Designing a minibinder for an I36 family peptidase inhibitor

The target is a peptidase inhibitor of family I36 from Actinoplanes siamensis.

Target sequence: MERQMRFIKKLAAGLAGTGIVAGAVVTSANPALASNETRAGCPSGYVCLYNTTSYDSGILAKWSSSGAHNLSNVYNDHVIYNNQTDNWIFKVCTGYNGAGCGAAYPQDTAWVLNFTPINSVYVGPS

Starting binder sequence: DEEAEEEFERRIEEIVAGIEDPERRETAKRIIRKHAQLPFPTARLGAIALHFVLRAEGFDISRADLARLLEVLA

A model of the two together, with the target as the first chain:
Amino acid sequence: MERQMRFIKKLAAGLAGTGIVAGAVVTSANPALASNETRAGCPSGYVCLYNTTSYDSGILAKWSSSGAHNLSNVYNDHVIYNNQTDNWIFKVCTGYNGAGCGAAYPQDTAWVLNFTPINSVYVGPS
Amino acid sequence: DEEAEEEFERRIEEIVAGIEDPERRETAKRIIRKHAQLPFPTARLGAIALHFVLRAEGFDISRADLARLLEVLA
Repeated sequence: MERQMRFIKKLAAGLAGTGIVAGAVVTSANPALASNETRAGCPSGYVCLYNTTSYDSGILAKWSSSGAHNLSNVYNDHVIYNNQTDNWIFKVCTGYNGAGCGAAYPQDTAWVLNFTPINSVYVGPS
Repeated sequence: DEEAEEEFERRIEEIVAGIEDPERRETAKRIIRKHAQLPFPTARLGAIALHFVLRAEGFDISRADLARLLEVLA
């Protein structure tokens, strides 16, 4: 978080911190990324985990239901894409069943994360 | 800080200059600006993620160009 915040501090100096970074990002009234369509093979309302960091790698797993979803043998860098519709977020968690979750990732964003220490993905409302 | 933002905006215009349709150019810029605000650990990782969402919307902007753009804000 501190490493991330250092990069962000330079961008968000004019905002009341990042309390609603999603605020600037929440200008997610940006219709070009509205989550009402399938994108990159990820159906609307889903969080999708991809096989590699390549756009064409295909979906390894996808989730739409609220709660923690356990992973098995997911290592190294993967793209994870939040194509949900209700301002739902995802978190990656070092434990199974949603234990030890980190930051919330907003809808309509993609991320490259190292999944080696990650054992579950939480999906749900913020 | 303001100098970095001005350079960032200038480089966005260069990156999208090859997109002929003005509406599509503006769409690409909105995507880039939104993702540039996200707390990626490095410009390289941010560029991979940004390339992914741009490709998902039909834009083919290289990861290298996106990484160099994101470095302006680092």

All structures and changes in binding described here are computational predictions, and none has been confirmed by measurement.

Does H35L+L38F disrupt the starting binder's association with the target?

Prediction: Yes, severely. In the starting design, our first template, binder His35 in helix 2 grazes target Asp108, Thr109 and Ala110, while Leu38 in the following loop rests against target Thr109 and Trp111. The candidate has no reliable binding position. Losing a polar ring or crowding the loop with phenylalanine could each be responsible. Neither edit is kept.

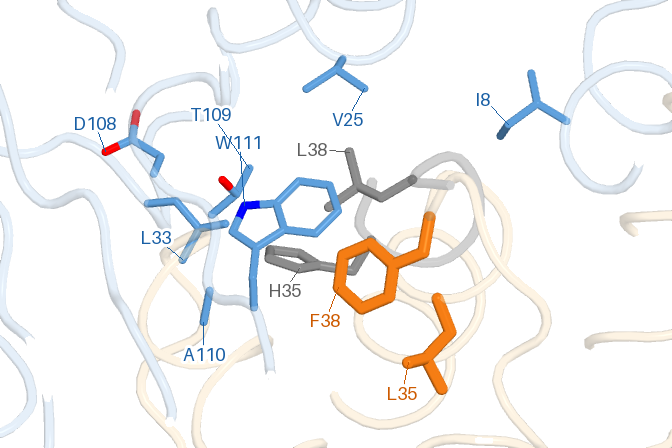
H35L+L38F near target Thr109, Ala110 and Trp111, with old side chains gray, new ones orange and target residues blue. Throughout, dashed lines are the polar contacts of just the one model drawn; the text counts only contacts that most of the models share.

Does T27R improve binding to the target?

Prediction: No, it is roughly neutral. Binder position 27, in helix 2, makes no lasting contact with the target as either threonine or arginine. The binder moves somewhat, but the new charge finds no partner, and the template is unchanged.

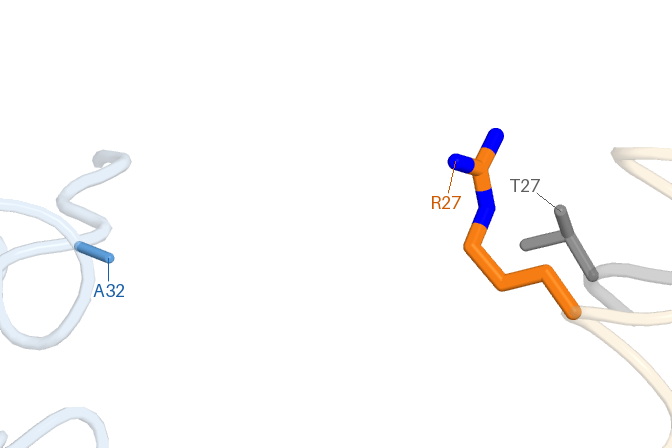
T27R with target Ala32.

In which direction does K34R+L45V shift affinity for the target?

Prediction: Upward; affinity likely rises. In helix 2, binder Lys34 only brushes target residues 107 to 109, whereas Arg34 hydrogen-bonds to the backbone of target Gln107. In helix 3, shortening Leu45 to valine loosens its contact with target Val112. The binder resettles, and its Phe52 replaces its Val53 against target Ala110. Arginine's guanidinium group is well suited to backbone carbonyls and may explain the gain, although the edits are not tested apart. Both enter the template.

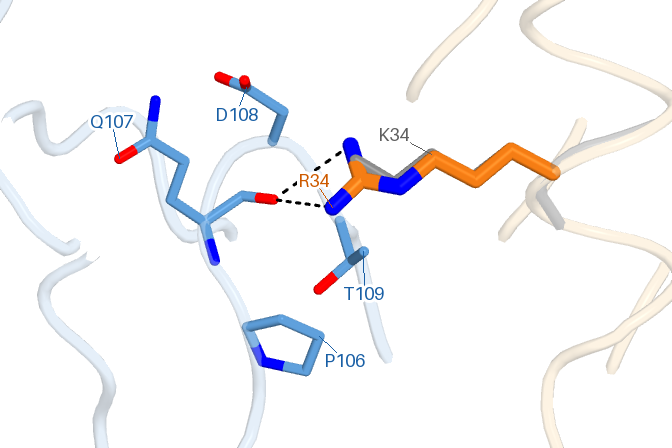
K34R beside target Gln107, Asp108 and Thr109.

If the template acquires F52Y, which way does binding move?

Prediction: Sharply downward, most likely. Binder Phe52, in helix 3, nestles among target Ala40, Tyr50, Tyr55, Val79, Tyr81 and Ala110. Tyrosine adds only a hydroxyl, yet the model can no longer place the binder with confidence. This largely nonpolar pocket probably lacks the room or the hydrogen-bond partner that a buried hydroxyl needs. Phe52 stays.

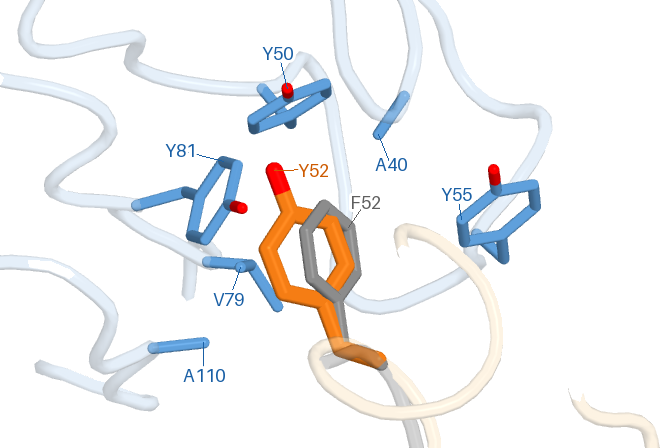
F52Y among target Ala40, Tyr50, Tyr55, Val79, Tyr81 and Ala110.

Would V53L+G58Y make a stronger or a weaker candidate?

Prediction: Much weaker, it seems. Binder Val53, in helix 3, lies at the edge of contact with target Tyr81, Asp108 and Ala110, and Gly58, in the next loop, has no regular partner. No convincing complex emerges once both are enlarged. Leucine may crowd the interface, or the loop may need glycine's flexibility. The pair is discarded.

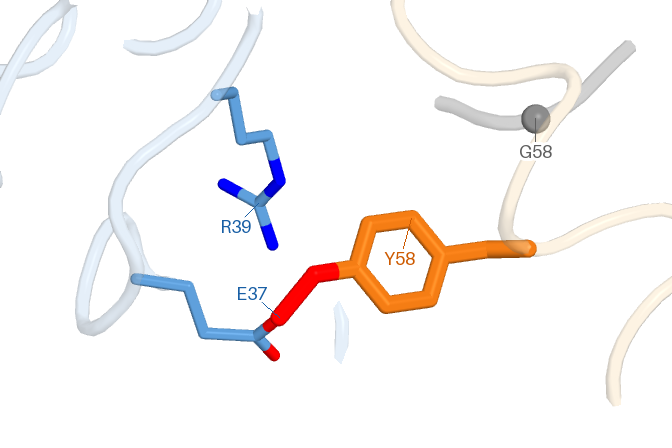
G58Y near target Glu37 and Arg39.

With V45Q+F59I in the binder, would the complex be more or less stable?

Prediction: About equally stable. Binder Gln45 reaches target Val112 more fully than valine does, while loop position 59 stays clear of the target with either side chain. After a shift, binder Ile31 meets target Leu33, and binder Ala49 and Val53 meet target Ala110. The added contacts bring no net predicted benefit, so the template stands.

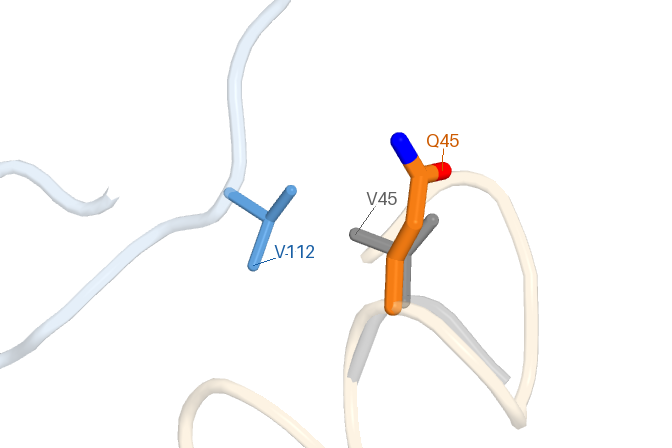
V45Q beside target Val112.

Does L38S+R63E disrupt association with the target?

Prediction: Yes, association is badly disrupted. In the template, binder Leu38 covers target Thr109 and Trp111, and Arg63, in helix 4, hydrogen-bonds to the backbone of target Thr53. Serine offers little nonpolar surface, and glutamate cannot donate a hydrogen bond to a carbonyl. Either loss might explain why the candidate finds no dependable fit, and both edits are dropped.

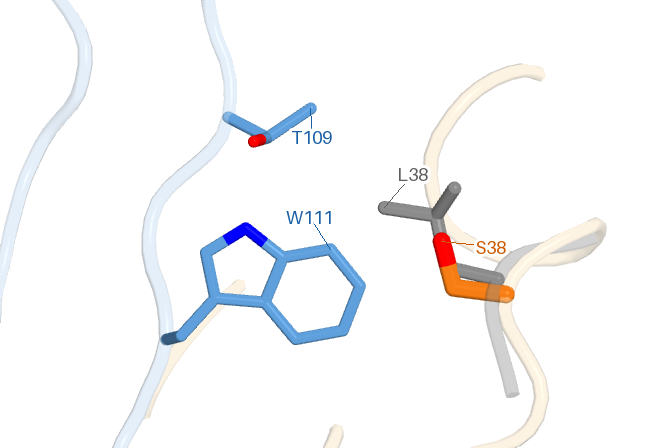
L38S next to target Thr109 and Trp111.

Does A56K+E57R improve binding?

Prediction: No, it makes binding far worse. Near the end of helix 3, binder Ala56 skims target Arg39, Ala40, Tyr55 and Tyr81. Binder Glu57 lies against target Leu33 and forms a salt bridge with target Arg39. The edits replace that attraction with two long, positive side chains, so repulsion and crowding are plausible reasons that no trustworthy complex appears. The template is retained.

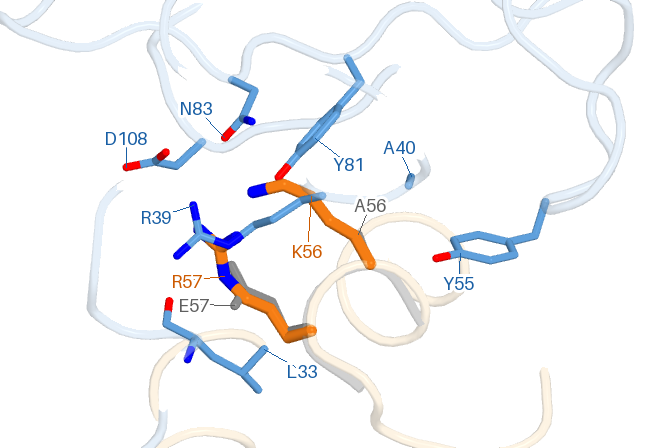
A56K+E57R near target Leu33, Arg39, Tyr55 and Tyr81.

In which direction does T27R shift affinity when the template carries K34R+L45V?

Prediction: Upward; affinity likely rises. Binder Thr27 has no persistent partner, while Arg27 comes close to the similarly charged target Arg39. The binder repositions, and its Arg63 loses the hydrogen bond to target Thr53. These contacts do not explain the gain. Still, an edit that is neutral in the starting design is favorable here, showing that its predicted value can depend on the surrounding sequence. T27R is carried forward.

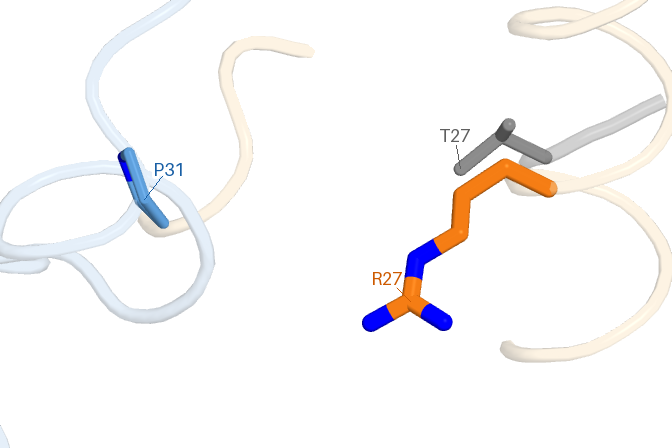
T27R with target Pro31.

If the template acquires A49I+R55W, which way does binding move?

Prediction: Steeply downward, most likely. Both positions are in helix 3. Binder Ala49 lightly meets target Ala110, Trp111 and Val112. Binder Arg55 leans on target Tyr55, hydrogen-bonds to it through its own backbone, and forms a salt bridge with target Asp56. The candidate's placement is unresolved. Isoleucine may be too bulky, and tryptophan cannot supply the salt bridge, but their effects cannot be separated. Neither is adopted.

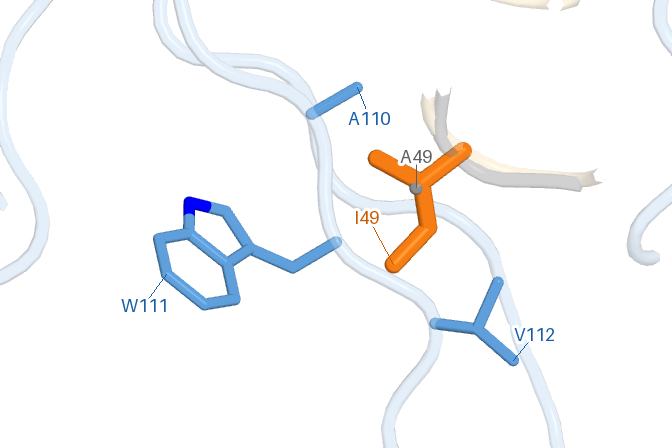
A49I facing target Ala110, Trp111 and Val112.

Would F52M+E57D make a stronger or a weaker candidate?

Prediction: Far weaker, it seems, with no well-defined binding arrangement. Methionine is nonpolar but lacks the flat ring that binder Phe52 sets among the target's tyrosines. Aspartate keeps the charge of binder Glu57 but has less reach toward target Arg39, which the glutamate touches. Shape and length may therefore matter even when the general chemistry is preserved. The template keeps both residues.

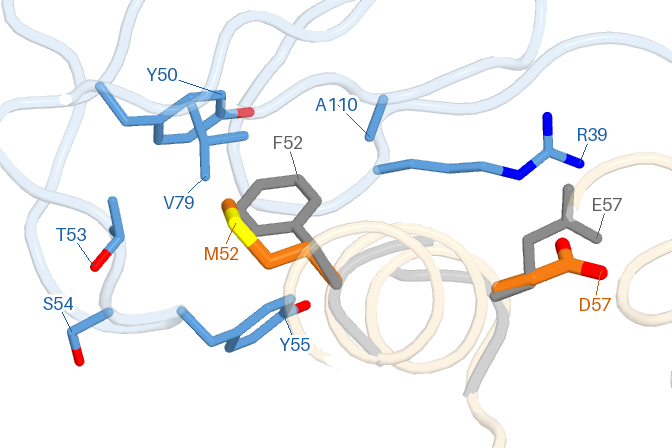
F52M+E57D near target Arg39, Tyr50, Tyr55 and Val79.

With R34G+A56S in the binder, would the complex be more or less stable?

Prediction: Much less stable. Glycine removes the side chain of binder Arg34, which hydrogen-bonds to the backbone of target Gln107, and may also loosen helix 2. Serine puts a hydroxyl where binder Ala56 now sits against target Tyr81. Either change could account for the absence of a credible complex, and both are set aside.

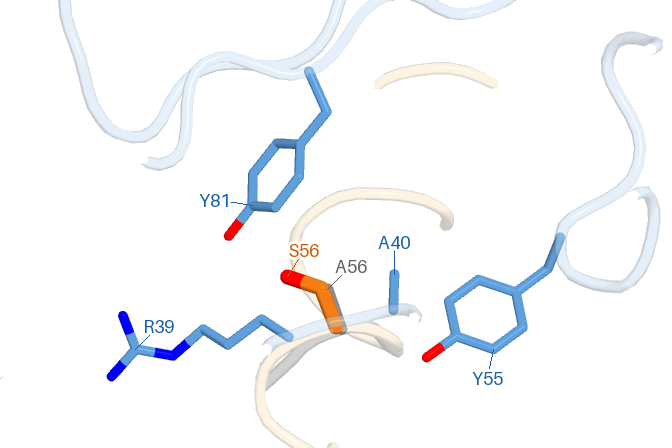
A56S near target Arg39, Ala40, Tyr55 and Tyr81.

Does F52L+A56R disrupt association with the target?

Prediction: Yes, heavily, leaving the binder without a settled position. Leucine probably fills the tyrosine-lined pocket less well than binder Phe52. One helical turn away, arginine replaces the small binder Ala56 against target Tyr81, bringing bulk and positive charge near target Arg39. Both are plausible liabilities, and neither is kept.

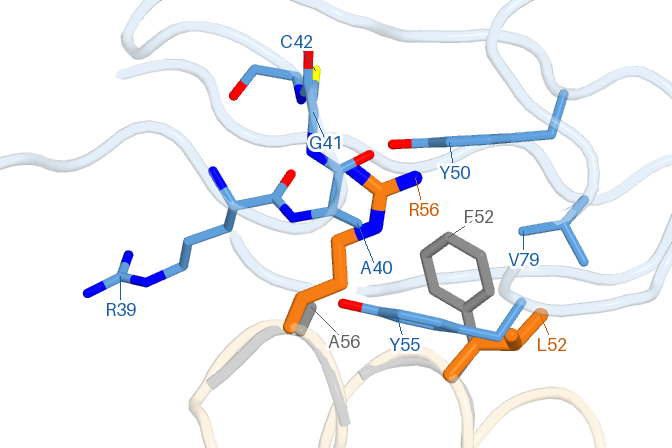
F52L+A56R near target Arg39, Ala40, Tyr50, Tyr55 and Val79.

Does R34P+L38V improve binding?

Prediction: No, it makes binding worse. A complex still forms in the model, but in a different arrangement. Binder Pro34 touches target Asp108 in place of arginine's hydrogen bond to target Gln107, and proline may also distort helix 2. Binder Val38 retains leucine's contact with target Trp111 but trades target Thr109 for Pro106. The new contacts apparently do not make up for the old, so the template remains.

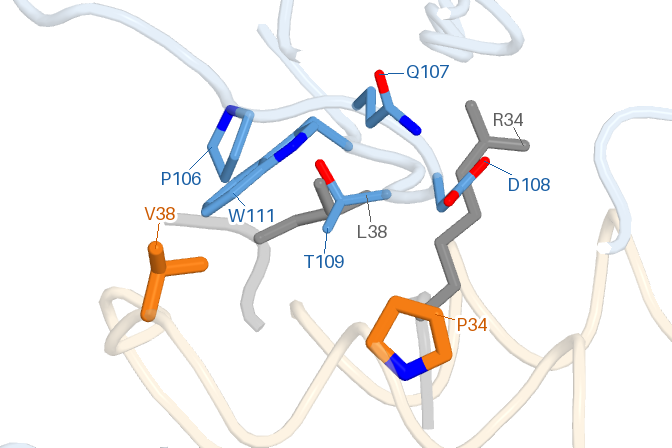
R34P+L38V along target residues Pro106 to Thr109 and Trp111.

In which direction does A49I+F52G shift affinity?

Prediction: Downward; affinity likely drops a long way. Glycine empties the pocket that binder Phe52 occupies, while isoleucine adds bulk where binder Ala49 skirts target Ala110, Trp111 and Val112. The model gives no secure placement. The missing ring could be reason enough, so this says little about isoleucine itself. Both edits are rejected.

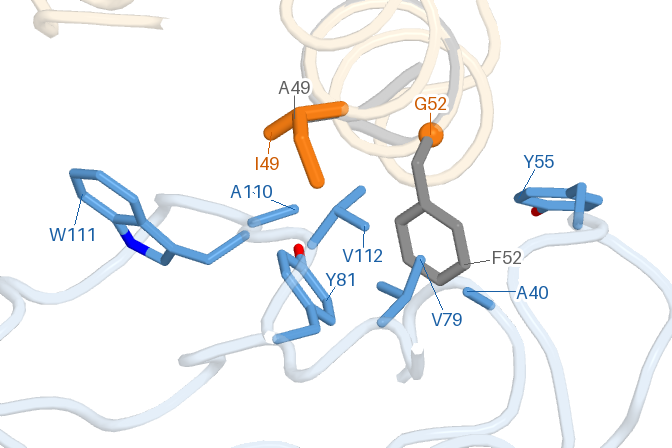
A49I+F52G near target Tyr55, Val79, Tyr81 and Trp111.

If the template acquires E6R+V53A, which way does binding move?

Prediction: Upward, most likely. Binder position 6, in helix 1, does not engage the target before or after. Binder Val53 grazes target Tyr81, Asp108 and Ala110, whereas Ala53 grazes only Ala110. As the binder adjusts, its Arg27 gains a salt bridge with target Asp108, and its Arg34 hydrogen-bonds to that residue's backbone and settles against target Thr109. Binder Arg55 loses its salt bridge with target Asp56.

A smaller residue at 53 may let helix 2 approach the target more closely, which would also fit the poor prediction for V53L+G58Y, though E6R could contribute. Both edits join the template.

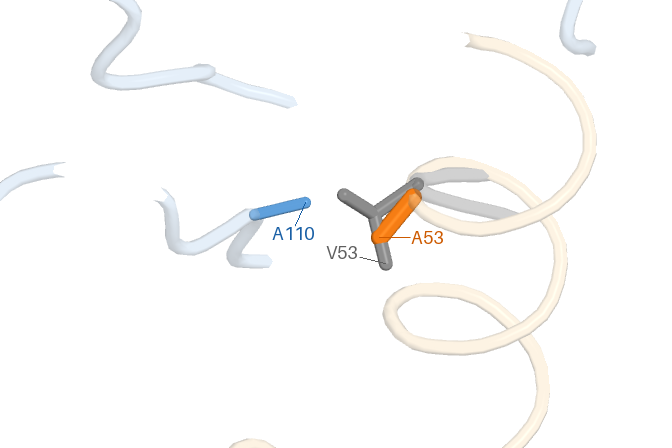
V53A beside target Ala110.

Would I15L+H51N make a stronger or a weaker candidate?

Prediction: Stronger, it seems. Neither binder position, 15 in helix 1 or 51 in helix 3, holds a consistent contact with the target before or after. The binder moves a little, perhaps through altered internal packing, but direct contacts do not explain the gain. Both edits are kept.

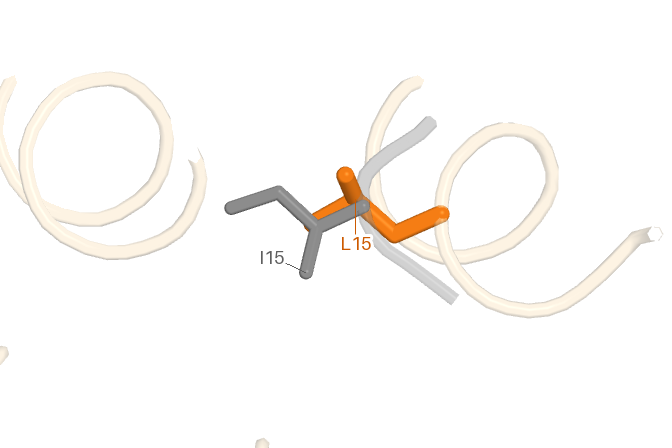
I15L, with no target residue close enough to be drawn.

This last candidate is the best overall. It carries E6R+I15L+T27R+K34R+L45V+H51N+V53A, has a confidently modelled interface, and is predicted to bind far better than the starting design.

Final binder sequence: DEEAEREFERRIEELVAGIEDPERRERAKRIIRRHAQLPFPTARVGAIALNFALRAEGFDISRADLARLLEVLA

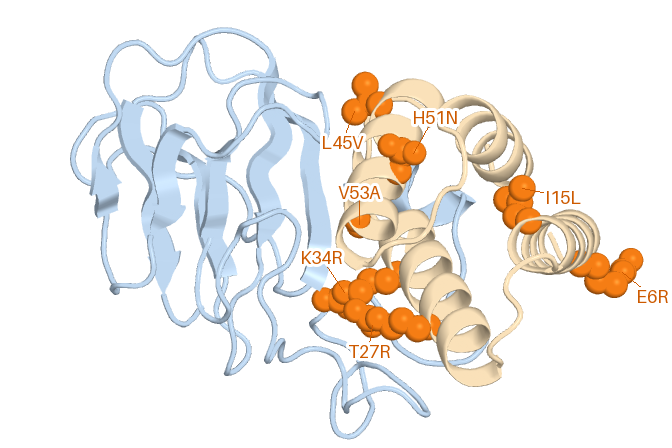
The whole final complex, with the target pale blue, the binder pale orange and side chains that differ from the start shown as orange spheres.

What does this target want from a binder? The predictions favor phenylalanine at binder position 52, in the pocket formed by target Ala40, Tyr50, Tyr55, Val79 and Tyr81. Even tyrosine is heavily penalized, and candidates with methionine, leucine or glycine also fare badly, though each carries another edit. A second nonpolar patch carries much of the remaining interface: binder Leu38, Pro39, Phe40 and Ala49 surround target Trp111, while Val45 and Ile48 meet target Val112. Position 45 appears fairly tolerant.

Around these patches, the predictions favor arginine at binder position 34 for the backbone of target Gln107 and Asp108, arginine at 27 for the charge of target Asp108, and glutamate at 57 for target Arg39. In the final model, binder His35, Arg55 and Arg63 also hydrogen-bond with target Ala110, Tyr55 and Thr53, respectively.

Small side chains are favored at binder positions 49, 53 and 56. The changes to avoid appear to be added bulk at those sites, positive charge at 56 or 57, glycine or proline at 34, and replacement of Leu38. These cautions rest on paired edits, so they are less certain than the predicted preference for Phe52.